A phenylalanine stands out from a helical face of the target, with threonine and leucine beside it and charged side chains around its edges. The target is an Fe-S metabolism associated domain-containing protein from Pseudomonadota, and the binder is a nanobody (VHH).

Target sequence: METFSIDYPRVVETFEFLQDWDARYHFITELGEKLENYPDEERIDLYLVPECMSTVYIRAIRGSGGFFTFRGDCDTSTVKGVVAILLAMFNGKTAQEIEEFDADAEFEKLGLFEHLSPSRHVGVYAMVQRVKRQVSAIELTQD

Starting nanobody sequence: DVQLQASGGGSVQAGGSLRLSCVASQNTSNFLVMGWYRQVPGSQRERVALILSLSVLEAGSVEGRFTISRDNAKNSIYLQMNNLKPEDSAVYYCRALYDRSYWGQGTQVTVSS

Predicted complex (target, then binder):
Amino acid sequence: METFSIDYPRVVETFEFLQDWDARYHFITELGEKLENYPDEERIDLYLVPECMSTVYIRAIRGSGGFFTFRGDCDTSTVKGVVAILLAMFNGKTAQEIEEFDADAEFEKLGLFEHLSPSRHVGVYAMVQRVKRQVSAIELTQD
Amino acid sequence: DVQLQASGGGSVQAGGSLRLSCVASQNTSNFLVMGWYRQVPGSQRERVALILSLSVLEAGSVEGRFTISRDNAKNSIYLQMNNLKPEDSAVYYCRALYDRSYWGQGTQVTVSS
């Protein structure tokens, strides 16, 4: 199983390289296509983001040393790409770094909110909160 | 560092074809974006075509006459240019995004009426 390899600074650099939104949309779609296959047994309400109009799953995974990785999936290609960007933002961070990270500000800086429908804004905010909630819950179970 | 070597330029009559090649010193499967740009004297470089992992994007100004492709086994990208017009005359550059952006040396394309 191949892990997602692109990090968020590389996403930002690529957006700057591409410059136009037609190219950026193709890049976003490709990021979604590179997400690892999401396990069928994890397609459950625990990992569902119900505020999204598309079917979105996100799972936080705590590694040894307290650094998080993530799985994610979506049934529509553009939103799947947005999920991939979100995961790149949080991948490899500690719980404290994730809690303090302002993902909404980063989506704004990329210009994504300008190029997403208002209903997708709600979904993006919900995905960010789902990540932070899952991470907090996992941390509470650590001794 | 990445080195990009562009070749395949030359002179051709209008309506003709050329195939440009760009060879990278690194495995092109690791590049995020590669592409072709062109420049006439006195103008900025203009994007002609890009290739991502799965997607190909071509500038509207070339009206579907150019096809970009990638052969990762040869660490290369290509630009197949068909039905060339005098306004396609330019220096053509390959460009790639790896750990940062890199430019190749140009190759001259000259299309005569």

All structures and outcomes described here are computed predictions, and none has been tested in the laboratory. Residues are numbered sequentially along each chain, not by an antibody scheme.

In the starting model, the nanobody's V33 (CDR1) and R95, L97 and S101 (CDR3) gather around that phenylalanine, target F17. CDR2 lies along the helix bearing target H26 and E30, while framework residue R47 forms a salt bridge with target D20. Every edit is made in the nanobody, and each variant is built from and compared with the best design so far, called the reference.

The first variant carries V56T in CDR2 and is predicted to bind more tightly than the starting design. Neither valine nor threonine keeps a steady contact with the target, and neighboring S55 stops resting against target H26. Threonine is a polar counterpart of valine with much the same shape, but the contacts do not explain the gain. V56T is carried forward.

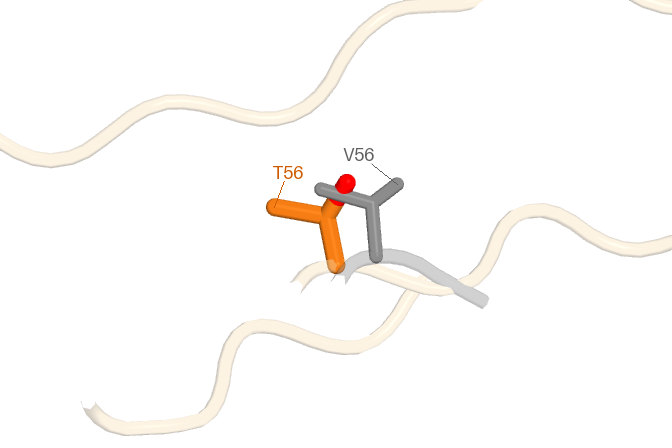
The V56T site, with the old side chain in gray and the new one in orange; target residues, blue in close-ups, are too distant to be drawn. In every panel, a dashed line is a polar contact in that particular model; the description keeps to bonds found in a majority of the models.

With V33Y in CDR1, predicted affinity decreases sharply. Valine lies against target F17 and L18, whereas the tyrosine variant cannot be placed on the target with confidence. A large aromatic ring probably needs more room than this hydrophobic patch offers. Valine stays.

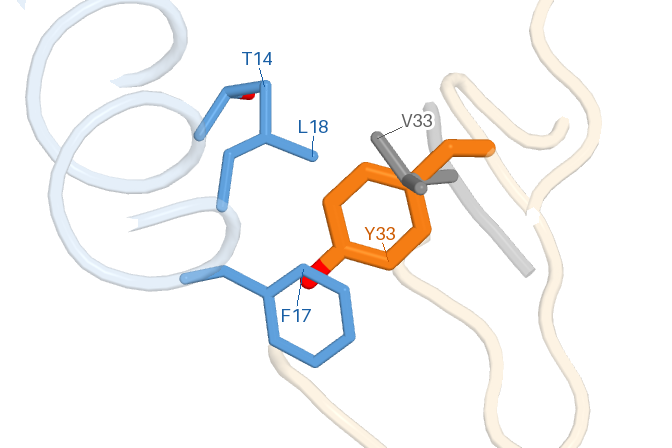
V33Y beside target T14, F17 and L18.

Combining V33I with L97I gives a variant that is far inferior by the score. In the reference, V33 touches target F17 and L18, and L97 touches target T14 and F17; after the edits, no reliable pose emerges. Both changes look mild, one adding a carbon and the other moving a branch toward the backbone. Shape may therefore matter as much as hydrophobicity around F17, although either edit could be responsible.

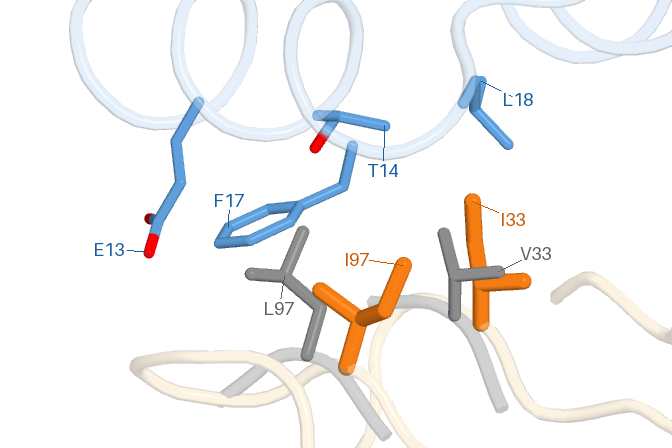
V33I and L97I with target E13, T14, F17 and L18.

L54F in CDR2 leaves predicted affinity about the same. Like leucine, phenylalanine leans on target E30 and hydrogen-bonds to it through the backbone. Its contact with target E33 lapses, as does a hydrogen bond from binder S53 to E30. A backbone bond needs no particular side chain, which may explain the tolerance. The reference keeps leucine.

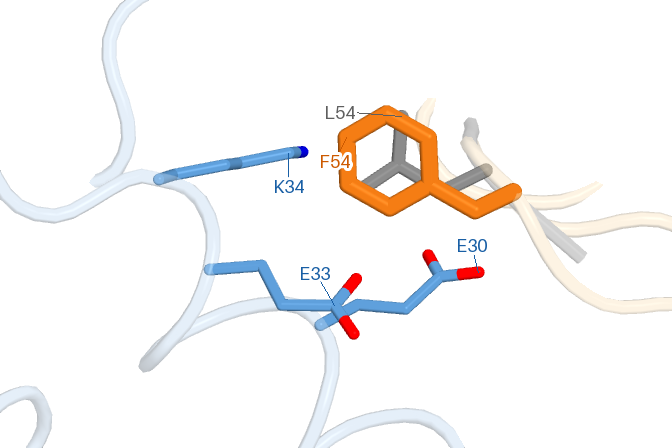
L54F near target E30, E33 and K34.

A variant with L52H and L97S is predicted to bind far more weakly. Binder L52 had rested on target F27 and E30, and L97 on target T14 and F17, but the new sequence has no dependable placement. Polar replacements plausibly remove hydrophobic packing from CDR2 and CDR3 at once, and their separate costs are unknown. Neither is kept.

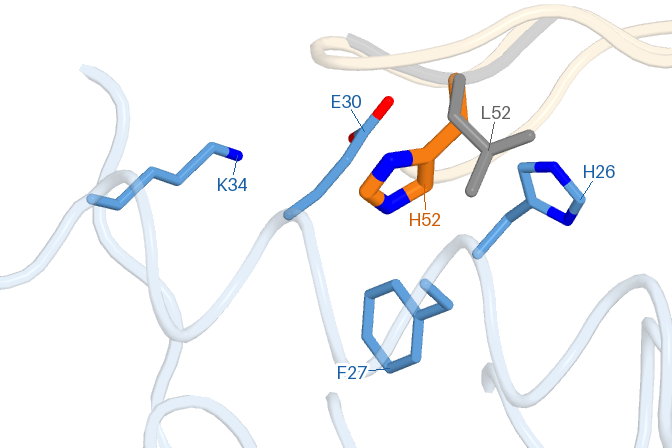
L52H, with the variant laid onto the earlier design's pose, among target H26, F27, E30 and K34.

The single edit R95Y in CDR3 is far inferior by the score. Arginine lies against target F17, and with tyrosine the model finds no convincing complex. Arginine's flexible chain and flat, positive tip can both settle against an aromatic ring. The stiffer tyrosine may be unable to take up that position, so R95 remains.

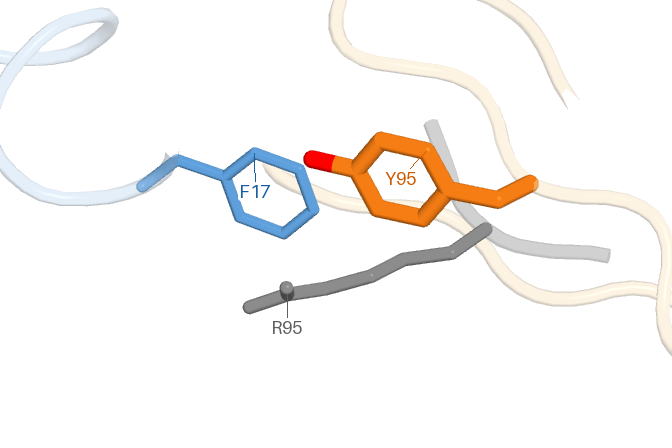
R95Y next to target F17.

When S29E and L32I are made together in CDR1, predicted affinity increases. Position 29 stays at the margin, grazing target E2 as serine and target M1 as glutamate. Position 32 changes partners, leaving target F4, I6 and R10 for T14, a helical turn from F17. Isoleucine may fit well against the threonine, but no variant separates the two edits. Both join V56T in the reference.

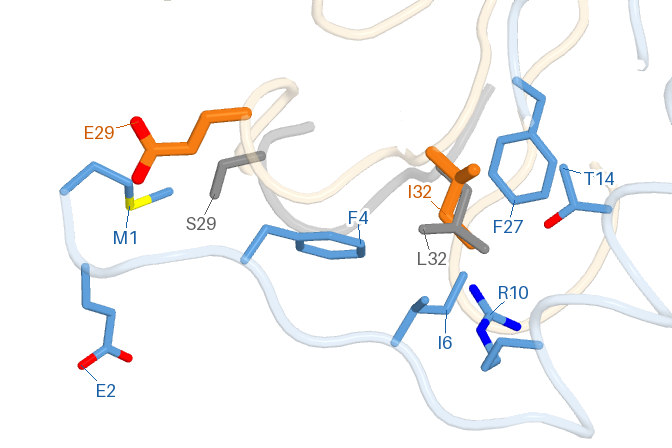
S29E and L32I with target residues including M1, E2, F4, I6, R10 and T14.

The L97F variant is predicted to bind more weakly. Phenylalanine reaches the same target residues as leucine, namely E13, T14 and F17, but its surroundings shift. Binder I32 moves from target T14 to F27, binder S101 leaves F17, and binder D99 loses a backbone hydrogen bond to target R10. The larger ring appears to fit only at its neighbors' expense, and leucine is retained.

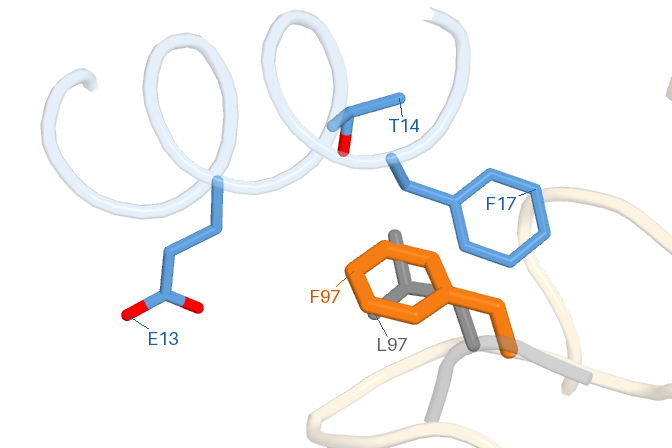
L97F against target E13, T14 and F17.

Together, R95L and Y98D in CDR3 are inferior by the score. Leucine still touches target F17, but aspartate only brushes target R10 and E13, without tyrosine's backbone hydrogen bond to R10. Binder Y37 and W103 now meet F17, while V33 loses target F17 and L18 and I32 loses target T14. The new aromatic contacts apparently do not make up for those lost. The cost cannot be assigned to one edit, and both are dropped.

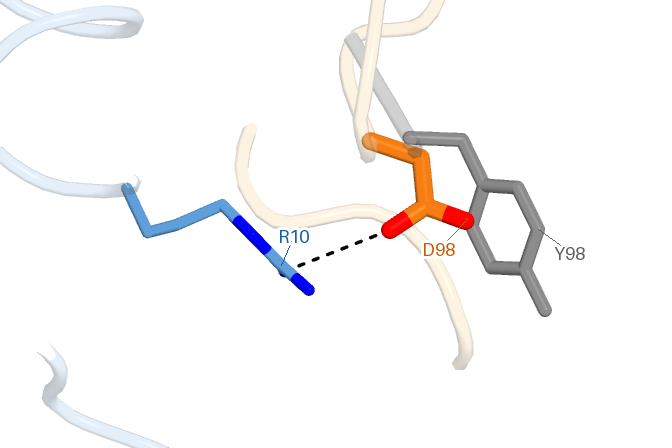
Y98D beside target R10.

Predicted affinity is essentially unchanged by A96L with S101G. Position 96 only skims target F17 with either side chain, and glycine gives up most of serine's contact with that ring. Elsewhere, binder S55 gains a hydrogen bond to target H26, R95 gains one to the F17 backbone, and L54 reaches target K34. Binder I32, V33 and L57 lose touch with target T14, L18 and D22, respectively. These shifts may cancel, and the reference stands.

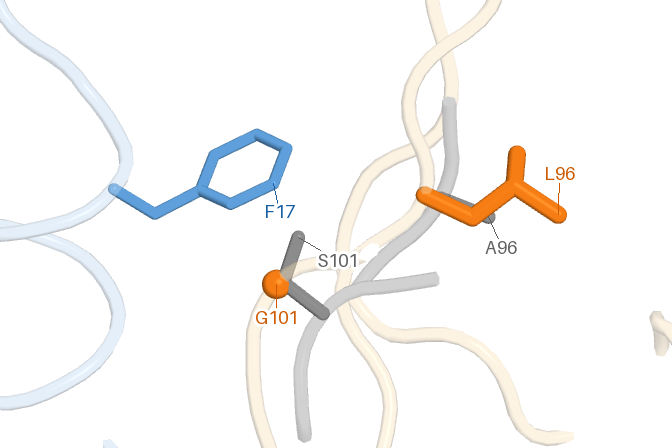
A96L and S101G around target F17.

Introducing L50K and L52F into CDR2 makes predicted affinity decrease steeply. In the reference, L50 sits at the fringe of target F17, L18 and A23, and L52 nestles against target H26, F27 and E30. The variant has no trustworthy pose. A charge beside a nonpolar patch could be costly, as could a bulky ring against the helix, but the pair does not distinguish these explanations.

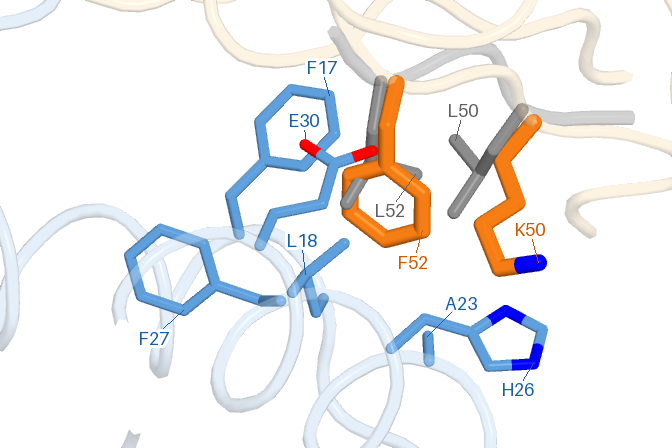
L50K and L52F with target F17, L18, A23, H26, F27 and E30.

The variant carrying T28I and V33P in CDR1 is predicted to bind far more tightly. Position 28 has no lasting target contact before or after. Proline covers target T14 and F17, where valine covered F17 and L18. Binder I32 trades its T14 contact for a backbone hydrogen bond to target R10, R47 reaches target A23, L54 shifts from target E33 to K34, and L57 leaves target D22. Proline offers a compact nonpolar ring and restricts the backbone, so it may hold CDR1 in a suitable shape, though T28I could also contribute. Both edits enter the reference.

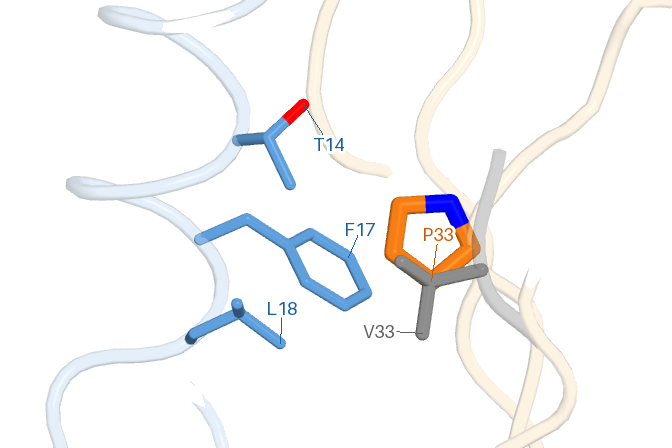
V33P beside target T14, F17 and L18.

S55L paired with T56N is far inferior by the score. In the reference, S55 hydrogen-bonds to target H26 and E30, and the T56 backbone now bonds to H26 as well. Leucine scarcely reaches E30, and asparagine holds no steady contact. CDR1 also rearranges, with binder F31 replacing I32 as a partner of target R10 and P33 leaving target T14. Loss of the small serine hydroxyl is a plausible cause, although T56N may share the cost. Neither edit is adopted.

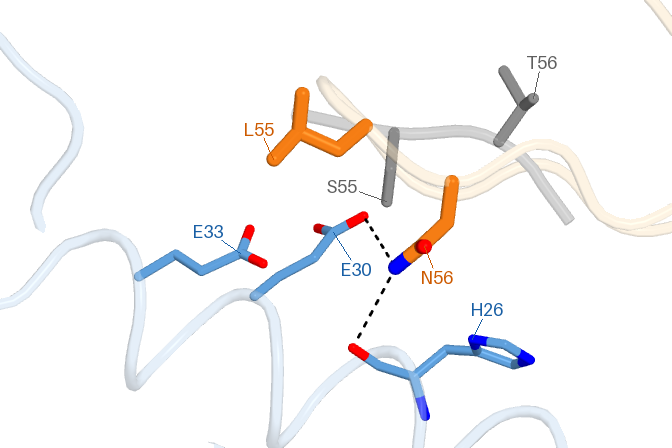
S55L and T56N near target H26, E30 and E33.

With S55N and L97I, the nanobody is predicted to bind much more weakly. No confident arrangement replaces the reference's, in which S55 bonds to target H26 and E30, and L97 spans target R10, E13, T14 and F17. Asparagine is polar but may be too long for serine's place. L97I has now appeared in two strongly unfavorable pairs, which casts suspicion on it without isolating its effect.

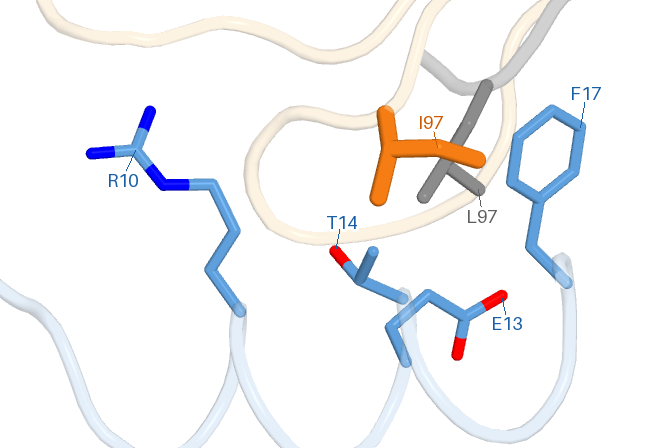
L97I among target R10, E13, T14 and F17.

L54K is neither superior nor inferior by the score. Lysine keeps the backbone hydrogen bond to target E30 and exchanges leucine's packing against target E30 and K34 for a salt bridge with target E33. Binder F31 gains contacts with target R10, F27 and K34, while I32, P33 and R47 lose theirs with target R10, T14 and A23, respectively. Surface salt bridges often yield little because water already solvates both charges well, and that may apply here. Leucine stays.

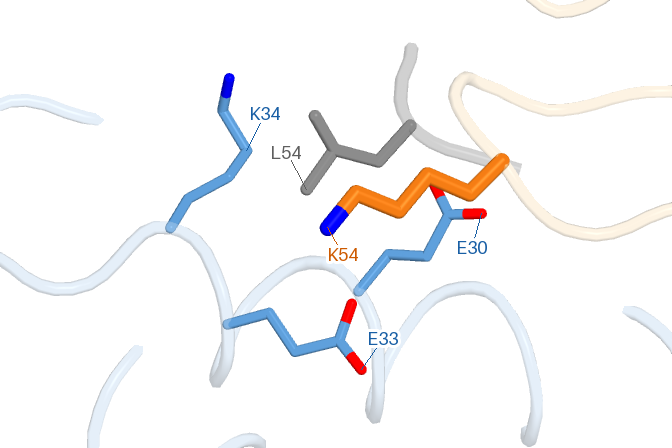
L54K near target E30, E33 and K34.

Predicted affinity decreases with P33A. Alanine still touches target F17 but, unlike proline, misses target T14. Binder I32 returns to T14 and loses its backbone bond to target R10, and binder S53 loses a bond to target E30. New contacts from binder R47 and L50 to target L18 do not appear to compensate. Because I28 is unchanged, this comparison shows that proline itself contributes relative to alanine, perhaps through both packing and rigidity. P33 is retained.

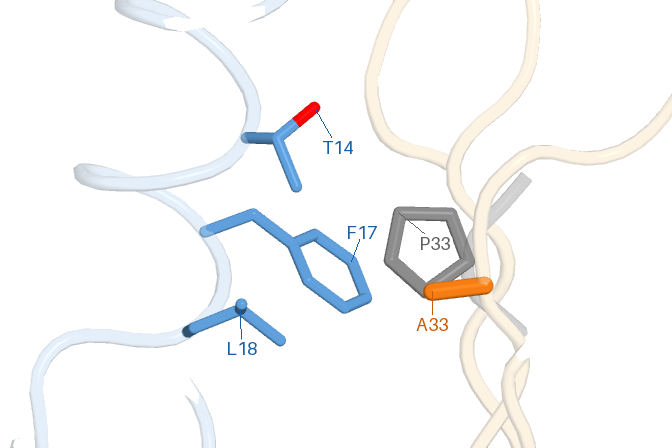
P33A beside target T14, F17 and L18.

The L97R variant is predicted to bind far more weakly. Leucine lies across target R10, E13, T14 and F17 and bonds to R10 through its backbone, while arginine yields no credible pose. Although E13 offers an opposite charge, a long cationic side chain probably suits neither the snug packing nor the nearby R10. Leucine again remains.

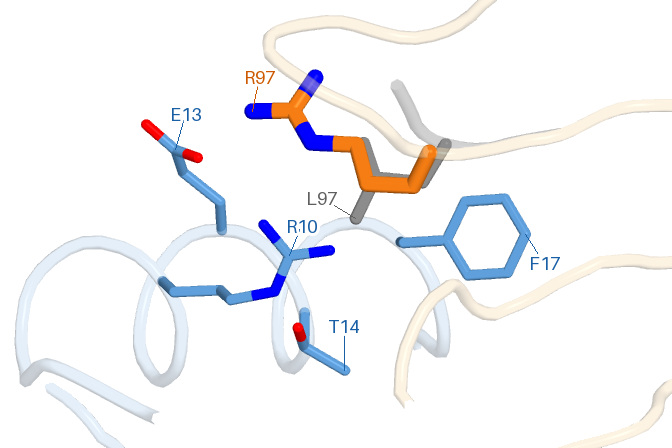
L97R among target R10, E13, T14 and F17.

Making L57V in CDR2 and R100G in CDR3 has little effect on predicted affinity. The shorter valine keeps leucine's contact with target H26 but not with target A23. Arginine had no stable partner on the target, and glycine merely grazes target E13. Binder R47 gains a salt bridge with target D22 as S55 loses its hydrogen bond to H26, changes that may offset each other. The reference is unchanged.

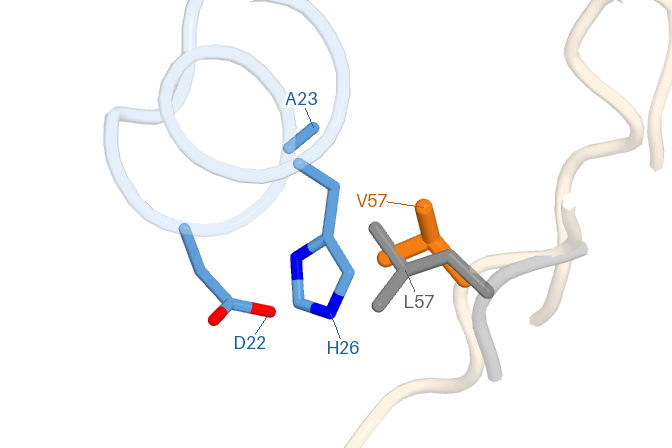
L57V with target D22, A23 and H26.

The best design overall carries T28I, S29E, L32I, V33P and V56T. It is predicted to bind far more tightly than the starting nanobody, and its interface is modelled with confidence.

Final nanobody sequence: DVQLQASGGGSVQAGGSLRLSCVASQNIENFIPMGWYRQVPGSQRERVALILSLSTLEAGSVEGRFTISRDNAKNSIYLQMNNLKPEDSAVYYCRALYDRSYWGQGTQVTVSS

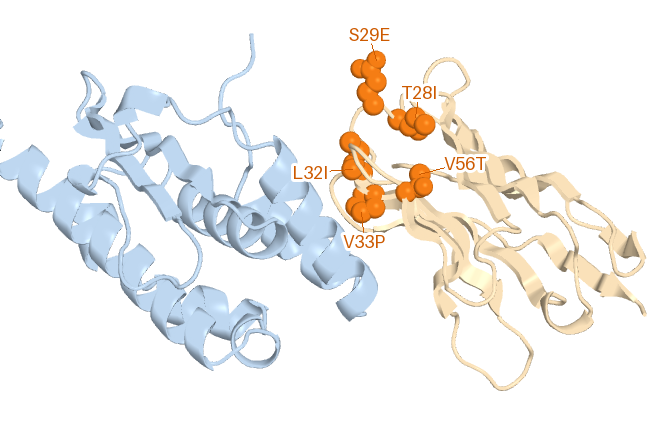
The whole final complex, with the target in pale blue, the nanobody in pale orange and the side chains that differ from the start as orange spheres.

The predictions favor a binder that fits closely around target F17 and T14. That means compact proline at binder position 33, leucine at 97, and arginine at 95, which lies against F17 and hydrogen-bonds to its backbone. Alongside them, the backbones of binder I32, L97 and Y98 hold target R10, and framework R47 pairs with target D20.

Along target H26, F27, E30 and K34, the predictions favor keeping leucine at binder position 52 and small hydrogen-bonding serines at 53 and 55, with threonine preferred to valine at 56. Position 54 accepts leucine, phenylalanine or lysine, and the paired edits at 96 and 101 and at 57 and 100 make little difference. The clearest things to avoid are tyrosine at 33 or 95 and arginine at 97, with smaller penalties for alanine at 33 and phenylalanine at 97. Replacing L50, L52, S55 or Y98 also looks unfavorable, though that evidence comes only from paired edits.